# Side-chain changes in a minibinder against Putative Immunity protein 63

The target is Putative Immunity protein 63 from Marinoscillum.

Target sequence: MTIEEVQNEMRRMAQLIGAKSDQLPTVCRLQGGGRPNINISDDGLLSYEAYERGLQVFCYTFTDLEELMYHTFQHVVPAMASAHAMEMDPSGQDFHKHFLIKKIELMSRIKPEWGQRVEDEYNQAPY

Starting binder sequence: MSFKEIFEKSKEKLSKAKDIEELEKLIEEAKEKFGDENFEVAIEIVAPASPKLAKLMRKALKK

Here is the predicted structure of the unmutated complex.
Amino acid sequence: MTIEEVQNEMRRMAQLIGAKSDQLPTVCRLQGGGRPNINISDDGLLSYEAYERGLQVFCYTFTDLEELMYHTFQHVVPAMASAHAMEMDPSGQDFHKHFLIKKIELMSRIKPEWGQRVEDEYNQAPY
Amino acid sequence: MSFKEIFEKSKEKLSKAKDIEELEKLIEEAKEKFGDENFEVAIEIVAPASPKLAKLMRKALKK
Repeated sequence: MTIEEVQNEMRRMAQLIGAKSDQLPTVCRLQGGGRPNINISDDGLLSYEAYERGLQVFCYTFTDLEELMYHTFQHVVPAMASAHAMEMDPSGQDFHKHFLIKKIELMSRIKPEWGQRVEDEYNQAPY
Repeated sequence: MSFKEIFEKSKEKLSKAKDIEELEKLIEEAKEKFGDENFEVAIEIVAPASPKLAKLMRKALKK
């Protein structure tokens, strides 16, 4: 799997939800400062990682591009969903409901099953 | 107070915390002001840019 293949798939999905390039992780271009970066090992293992002051904050590994993309967009969509929820409910009483509905809608634009997956995960959460 | 107001005020207070004890206290205060559901939303918003802060907030939520 090449850098270009990952970038092309990520950009295709980002266009479906209107995400800009600065809202996405970098690909094999670690910048530090907590900015998420996707790394591709020589044997094709994918990672979603972040470093801060030279220290690893997190690193999640994937063997499947689809699972990497699901994880990636679960990190992208919250900013977009919160902006929408702030417009729809400035008082904040139903903010979490507007946020969740929009998050499901955005993920469904990428893949309908991803919207369902988000909803299922929410319904299984303790809160 | 709106979600945005709570979020912005909490962010400002957290940036001024001098140590871990003060940071954890301010995180608990934010949790109380948001309520559990909106606090979890705040974690999701913070996680991409501030993963260490998000980790501390998740710790507070599990209590």

Every structure here is computed, and every statement about binding is inferred from those models rather than measured.

## 1. N38->L and K55->V

With N38->L and K55->V together, predicted affinity falls. In the starting design, which is the incumbent, N38 on binder helix 3 hydrogen bonds to the backbone of target H96, while K55 on helix 4 only grazes target V57. The mutant cannot be placed reliably on the target. Leucine has no polar group to make the hydrogen bond, a plausible cause, although the two mutations are not separated.

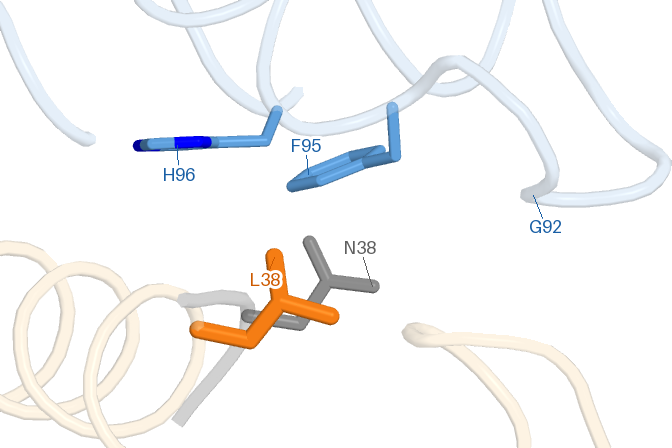
N38->L near target G92, F95 and H96, with the old side chain in gray, the new one in orange and target residues in blue. In every panel, a dashed line is a polar contact in that particular model; a bond that most other predictions lack is treated as absent in the text.

## 2. E37->K and S50->F

The mutant carrying E37->K and S50->F scores about level with the incumbent and is not kept. E37, on helix 3, both hydrogen bonds to target H96 and rests against it; lysine retains only the packing. Binder position 50, in a loop, makes no consistent target contact as either residue. The hydrogen bond appears dispensable, unless the two changes offset each other.

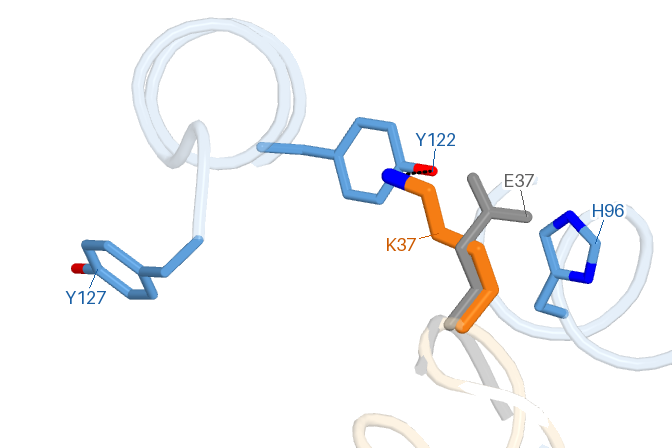
E37->K beside target H96, Y122 and Y127.

## 3. F3->Y

F3->Y makes the modelled interface deteriorate. F3, on helix 1, lies against target M86 and F95, and with tyrosine the model no longer settles on a dependable arrangement. The only chemical difference is a hydroxyl, which suggests that this nonpolar patch is sensitive to the exact shape or polarity of the side chain.

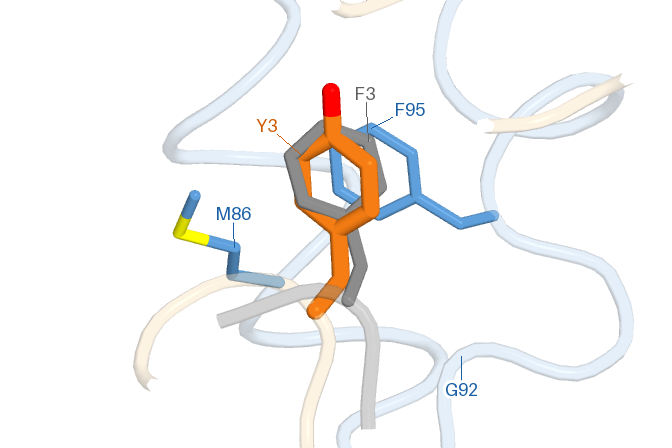
F3->Y with target M86, G92 and F95.

## 4. K4->I

After K4->I, predicted affinity falls. K4, also on helix 1, packs against target M86, and the isoleucine mutant has no trustworthy placement. A hydrophobic residue might seem a natural partner for methionine, so the contact alone does not explain the loss. Lysine's long, flexible chain may fit where a short, branched one does not.

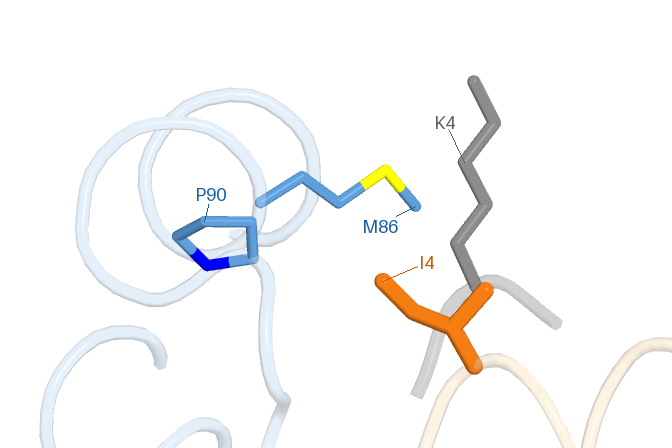
K4->I next to target M86 and P90.

## 5. K52->E

K52->E leaves predicted affinity essentially unchanged, and the incumbent stays. The lysine, on binder helix 4, packs against V57 in a target strand. The glutamate gives up that contact and sits near the target's own E52, bringing two negative charges together. Neither change has an evident cost, so this position seems fairly tolerant.

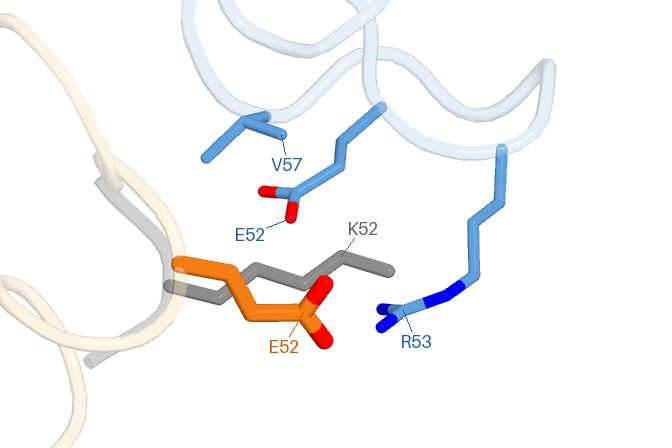
Binder K52->E near target E52, R53 and V57.

## 6. V41->N and E44->Y

Combining V41->N with E44->Y gives a mutant that scores below the incumbent. Both residues lie on helix 3. V41 nestles against target F95, H96 and F99, while E44 packs on target P78 and F99 and forms a salt bridge with K103. The mutant's position on the target is uncertain. Asparagine brings a polar amide to an aromatic patch and tyrosine removes the bridging charge; either could be responsible.

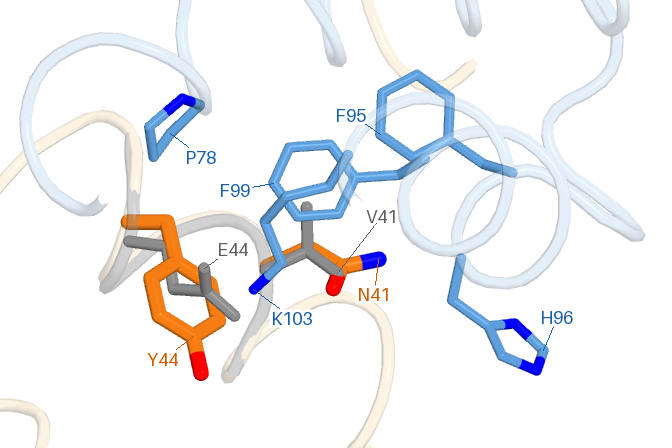
E44->Y and V41->N, overlaid on the incumbent's pose, with target P78, F95, H96, F99 and K103.

## 7. D36->K

The charge reversal D36->K neither improves nor weakens the modelled interface appreciably. D36, on helix 3, has no lasting contact with the target, and the longer lysine just brushes Y127 at the end of the target chain. So marginal a contact probably contributes little, and the mutation is not retained.

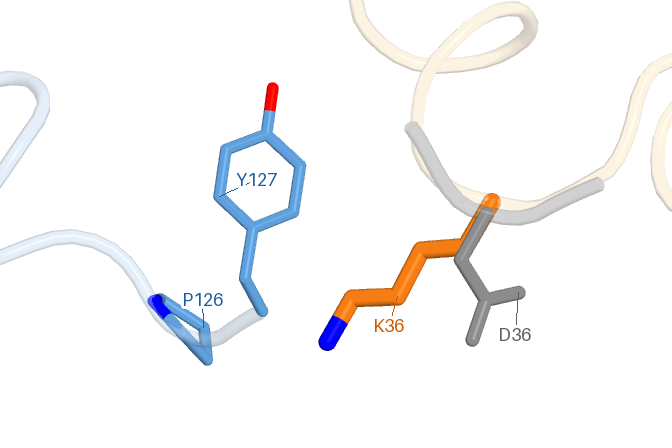
D36->K with target P126 and Y127.

## 8. E37->L and P48->S

E37->L with P48->S scores much the same as the incumbent, which remains in place. Leucine keeps the packing on target H96 without the hydrogen bond, as lysine does in mutant 2. Further along helix 3, serine takes over proline's contact with target H75, and binder N38 gains packing on target F95. Both mutated positions appear able to hold their contacts with quite different side chains.

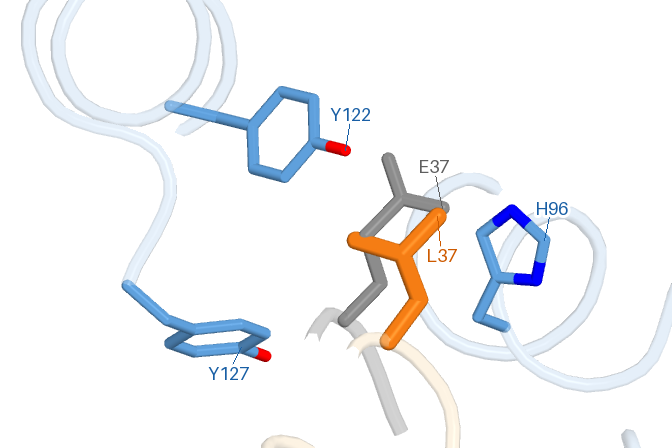
E37->L beside target H96, Y122 and Y127.

## 9. E37->I and E44->Y

When E37->I accompanies E44->Y, predicted affinity falls. The incumbent's E37 engages target H96, and its E44 bridges to target K103 while lying on P78 and F99; the mutant yields no reliable complex. Since lysine and leucine are tolerated at position 37, suspicion rests on the loss of E44, although isoleucine's branching close to the backbone could also matter.

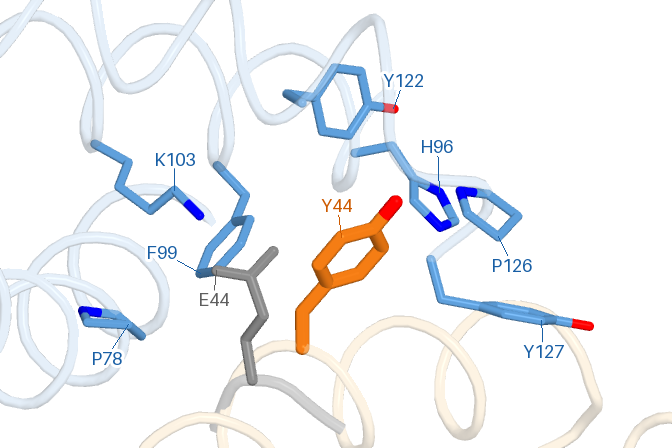
E44->Y among target P78, H96, F99, K103 and Y127.

## 10. E44->W and K52->Y

The pair E44->W and K52->Y causes the modelled interface to deteriorate. No convincing pose remains in which to judge either ring. Tryptophan is far bulkier than the glutamate lying on target P78 and F99, and it cannot form the salt bridge with K103. Tyrosine replaces the lysine that touches target V57, a contact lost harmlessly in mutant 5, so position 44 is the likelier source.

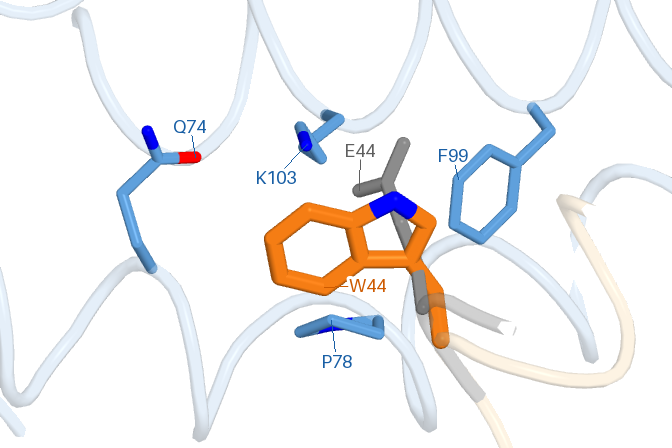
E44->W with target Q74, P78, F99 and K103.

## 11. F3->Y and V41->L

A mutant with F3->Y and V41->L scores below the incumbent. In the incumbent both residues touch target F95, with F3 also reaching M86 and V41 reaching H96 and F99. The mutant's docking is unresolved. Because F3->Y is already unfavorable alone, this result says little about leucine at position 41, beyond its failure to rescue the tyrosine.

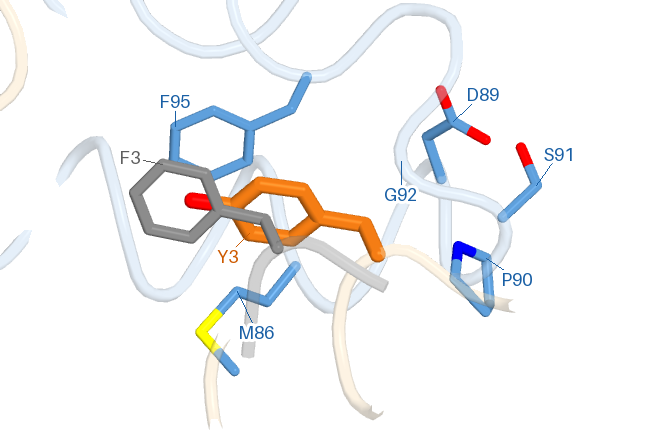
F3->Y near target M86, D89, P90, G92 and F95.

## 12. N38->F

Predicted affinity falls with N38->F alone. Phenylalanine cannot reproduce the asparagine's hydrogen bond to the backbone of target H96, and the model finds no secure placement for the mutant. Together with the leucine of mutant 1, this suggests that a compact polar side chain suits the site better than a hydrophobic one, even with target F95 nearby.

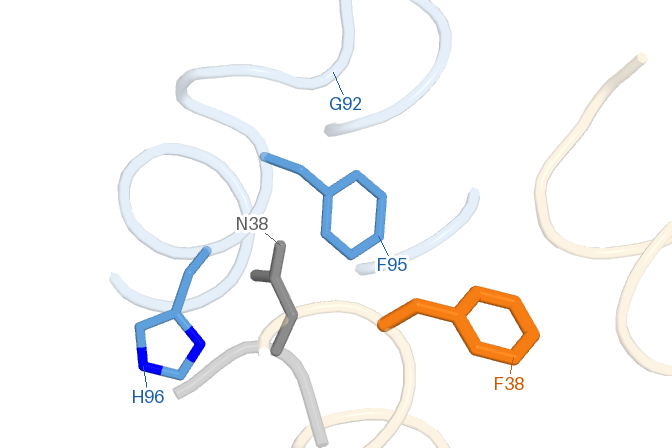
N38->F with target G92, F95 and H96.

## 13. V41->I and K52->R

With V41->I and K52->R, predicted affinity rises, and the mutant becomes the incumbent. Isoleucine keeps valine's contacts with target F95, H96 and F99, and its extra carbon may fill that patch more fully. Arginine trades the packing on target V57 for a salt bridge and a backbone hydrogen bond with target E52, though it also approaches the positively charged target R53.

Either mutation could supply the gain. Binder N38 meanwhile loses its hydrogen bond to the target H96 backbone, so that particular bond is not indispensable.

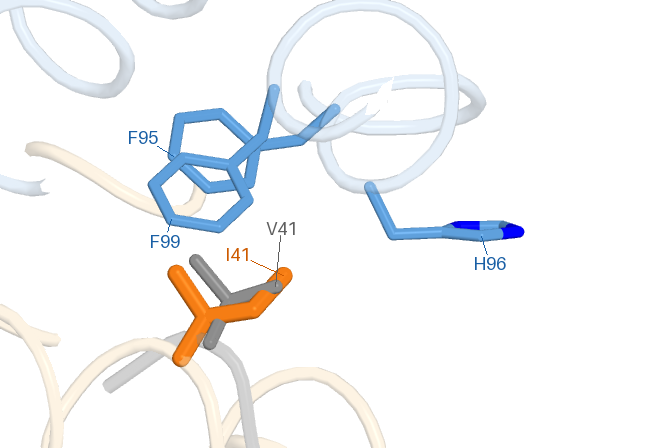
V41->I against target F95, H96 and F99.

## 14. F3->I and P51->L

F3->I together with P51->L scores far below the new incumbent, and the mutant has no well-defined position on the target. Isoleucine removes the ring that lies on target M86 and F95. Leucine replaces a compact, rigid proline on helix 4 that fits against target G34, V57 and F58. Both replacements are nonpolar, which suggests that shape matters at one or both sites.

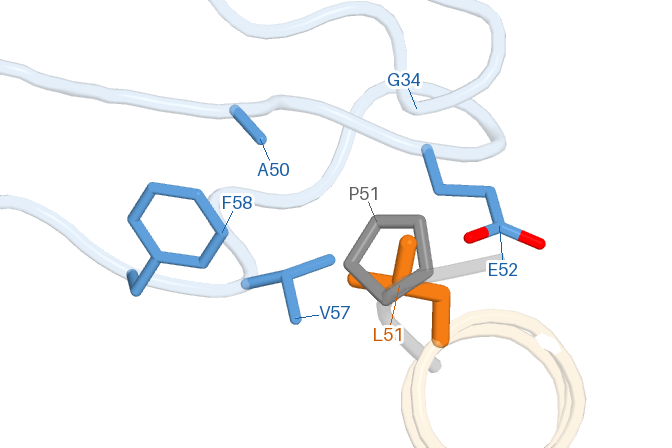
P51->L, overlaid on the incumbent's pose, with target G34, A50, E52, V57 and F58.

## 15. E40->K and E44->P

Under E40->K and E44->P, the modelled interface deteriorates sharply. E40, on helix 3, makes only glancing contact with target Y127, whereas E44 holds the salt bridge to K103 and the packing on P78 and F99. The mutant cannot be docked with any certainty. Proline removes that charge and tends to distort a helix, making it the more probable cause, though the lysine is not tested separately.

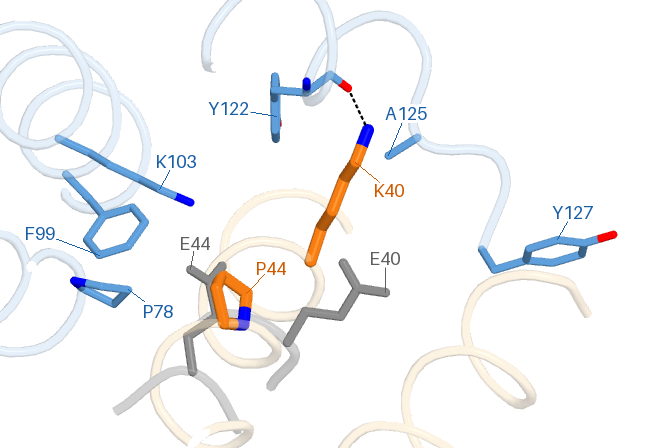
E44->P and E40->K with target P78, F99, K103, Y122 and Y127.

## 16. E37->K

E37->K on its own scores above the incumbent and is carried forward, joining I41 and R52. In this background the glutamate packs on target H96 and hydrogen bonds to target Y122; lysine keeps just the packing. These contacts do not explain the improvement. The same mutation brings no gain in mutant 2, where S50->F accompanies it and I41 and R52 are absent, so its effect may depend on context.

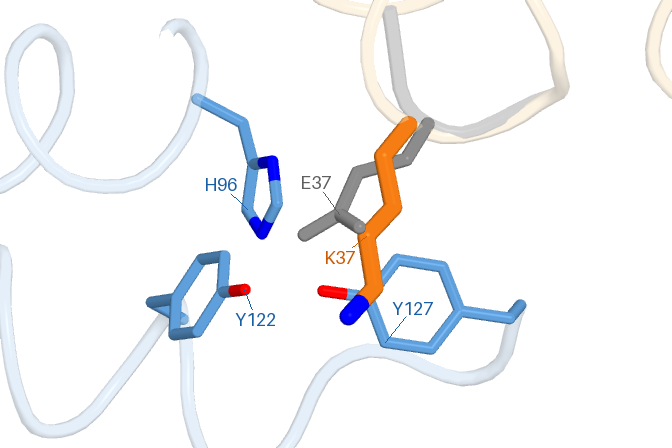
E37->K near target H96, Y122 and Y127.

## 17. E44->R and R52->K

Introducing E44->R and R52->K makes predicted affinity fall steeply, leaving no credible pose. Arginine puts a positive charge where E44 pairs with target K103, so attraction probably turns to repulsion. Binder R52 packs on target E52 and shares a backbone hydrogen bond with it, and the return to lysine may forfeit these contacts. The starting design docks with K52, however, which points mainly to position 44.

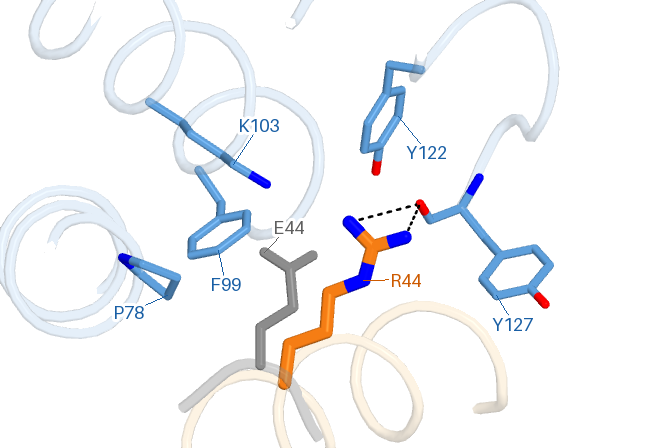
E44->R with target P78, F99, K103, Y122 and Y127.

## 18. F3->L and E44->Y

The mutant with F3->L and E44->Y scores far below the incumbent, and its orientation on the target is undetermined. Leucine lacks the flat ring that F3 presents to target M86 and F95, while tyrosine again removes the charge partner of target K103. Other mutants altered at either position also lose ground, so the blame cannot be divided.

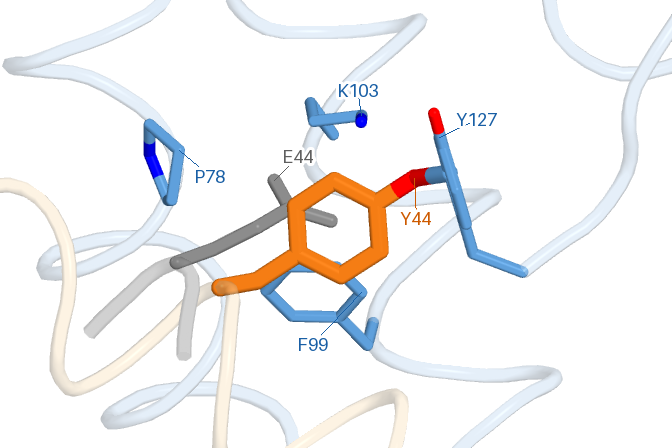
E44->Y beside target P78, F99, K103 and Y127.

## 19. E40->K and I45->T

With E40->K and I45->T, both on helix 3, predicted affinity rises greatly, and the mutant replaces the incumbent. Lysine packs against target Y127, which the glutamate only skims. Threonine preserves isoleucine's packing on target S82 and adds a hydrogen bond, matching a small polar residue with a hydroxyl of its own.

Elsewhere, binder I41 now packs on target Y127, binder E44 hydrogen bonds to it, and binder F7 meets target M86. This suggests a closer overall fit, although neither mutation can be credited alone. The result also supports proline as the main problem in mutant 15, which shares E40->K.

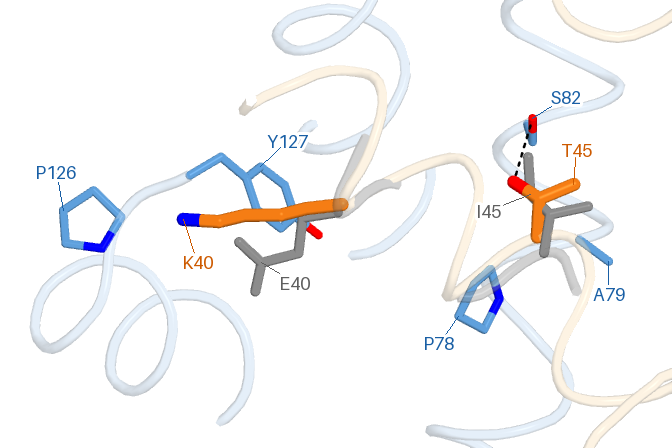
I45->T and E40->K with target P78, A79, S82, P126 and Y127.

## The resulting design

Mutant 19 is the best design overall. It carries E37->K, E40->K, V41->I, I45->T and K52->R, scores far above the start, and has a confidently predicted interface.

Final binder sequence: MSFKEIFEKSKEKLSKAKDIEELEKLIEEAKEKFGDKNFKIAIETVAPASPRLAKLMRKALKK

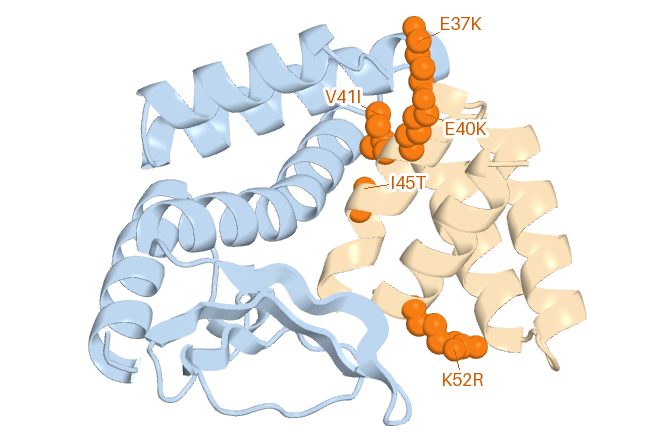
The whole final complex, with the target in pale blue, the binder in pale orange and the side chains that differ from the start as orange spheres.

## What the predictions favor

Binder helix 3 carries the core of the modelled interface. The predictions favor glutamate at position 44, where it bridges to target K103, packs on P78 and F99, and hydrogen bonds to Y127. Every mutant with an aromatic residue, proline or arginine there scores lower, though each also carries a second mutation. Position 41 suits a branched nonpolar residue, isoleucine in the best design, against target F95, H96 and F99. Position 45 suits threonine opposite target S82.

Lysines at binder positions 37 and 40 both pack on target Y127 in the final model. Position 38 is best left as asparagine, which there hydrogen bonds to the backbone of target G92; leucine and phenylalanine are to be avoided.

On helix 1, the models favor keeping F3 against target M86 and F95, and K4 against M86, with F7 alongside. Even tyrosine at position 3 or isoleucine at position 4 lowers predicted affinity. On helix 4, they favor the compact P51 against target G34, A50, V57 and F58, and an arginine at position 52 facing target E52, although neither preference is tested in isolation.

Binder positions 36, 48 and 50 appear more permissive. Overall, the predictions favor closely fitted nonpolar contacts and matched polar partners, and they argue against adding hydrophobic bulk in place of N38 or E44.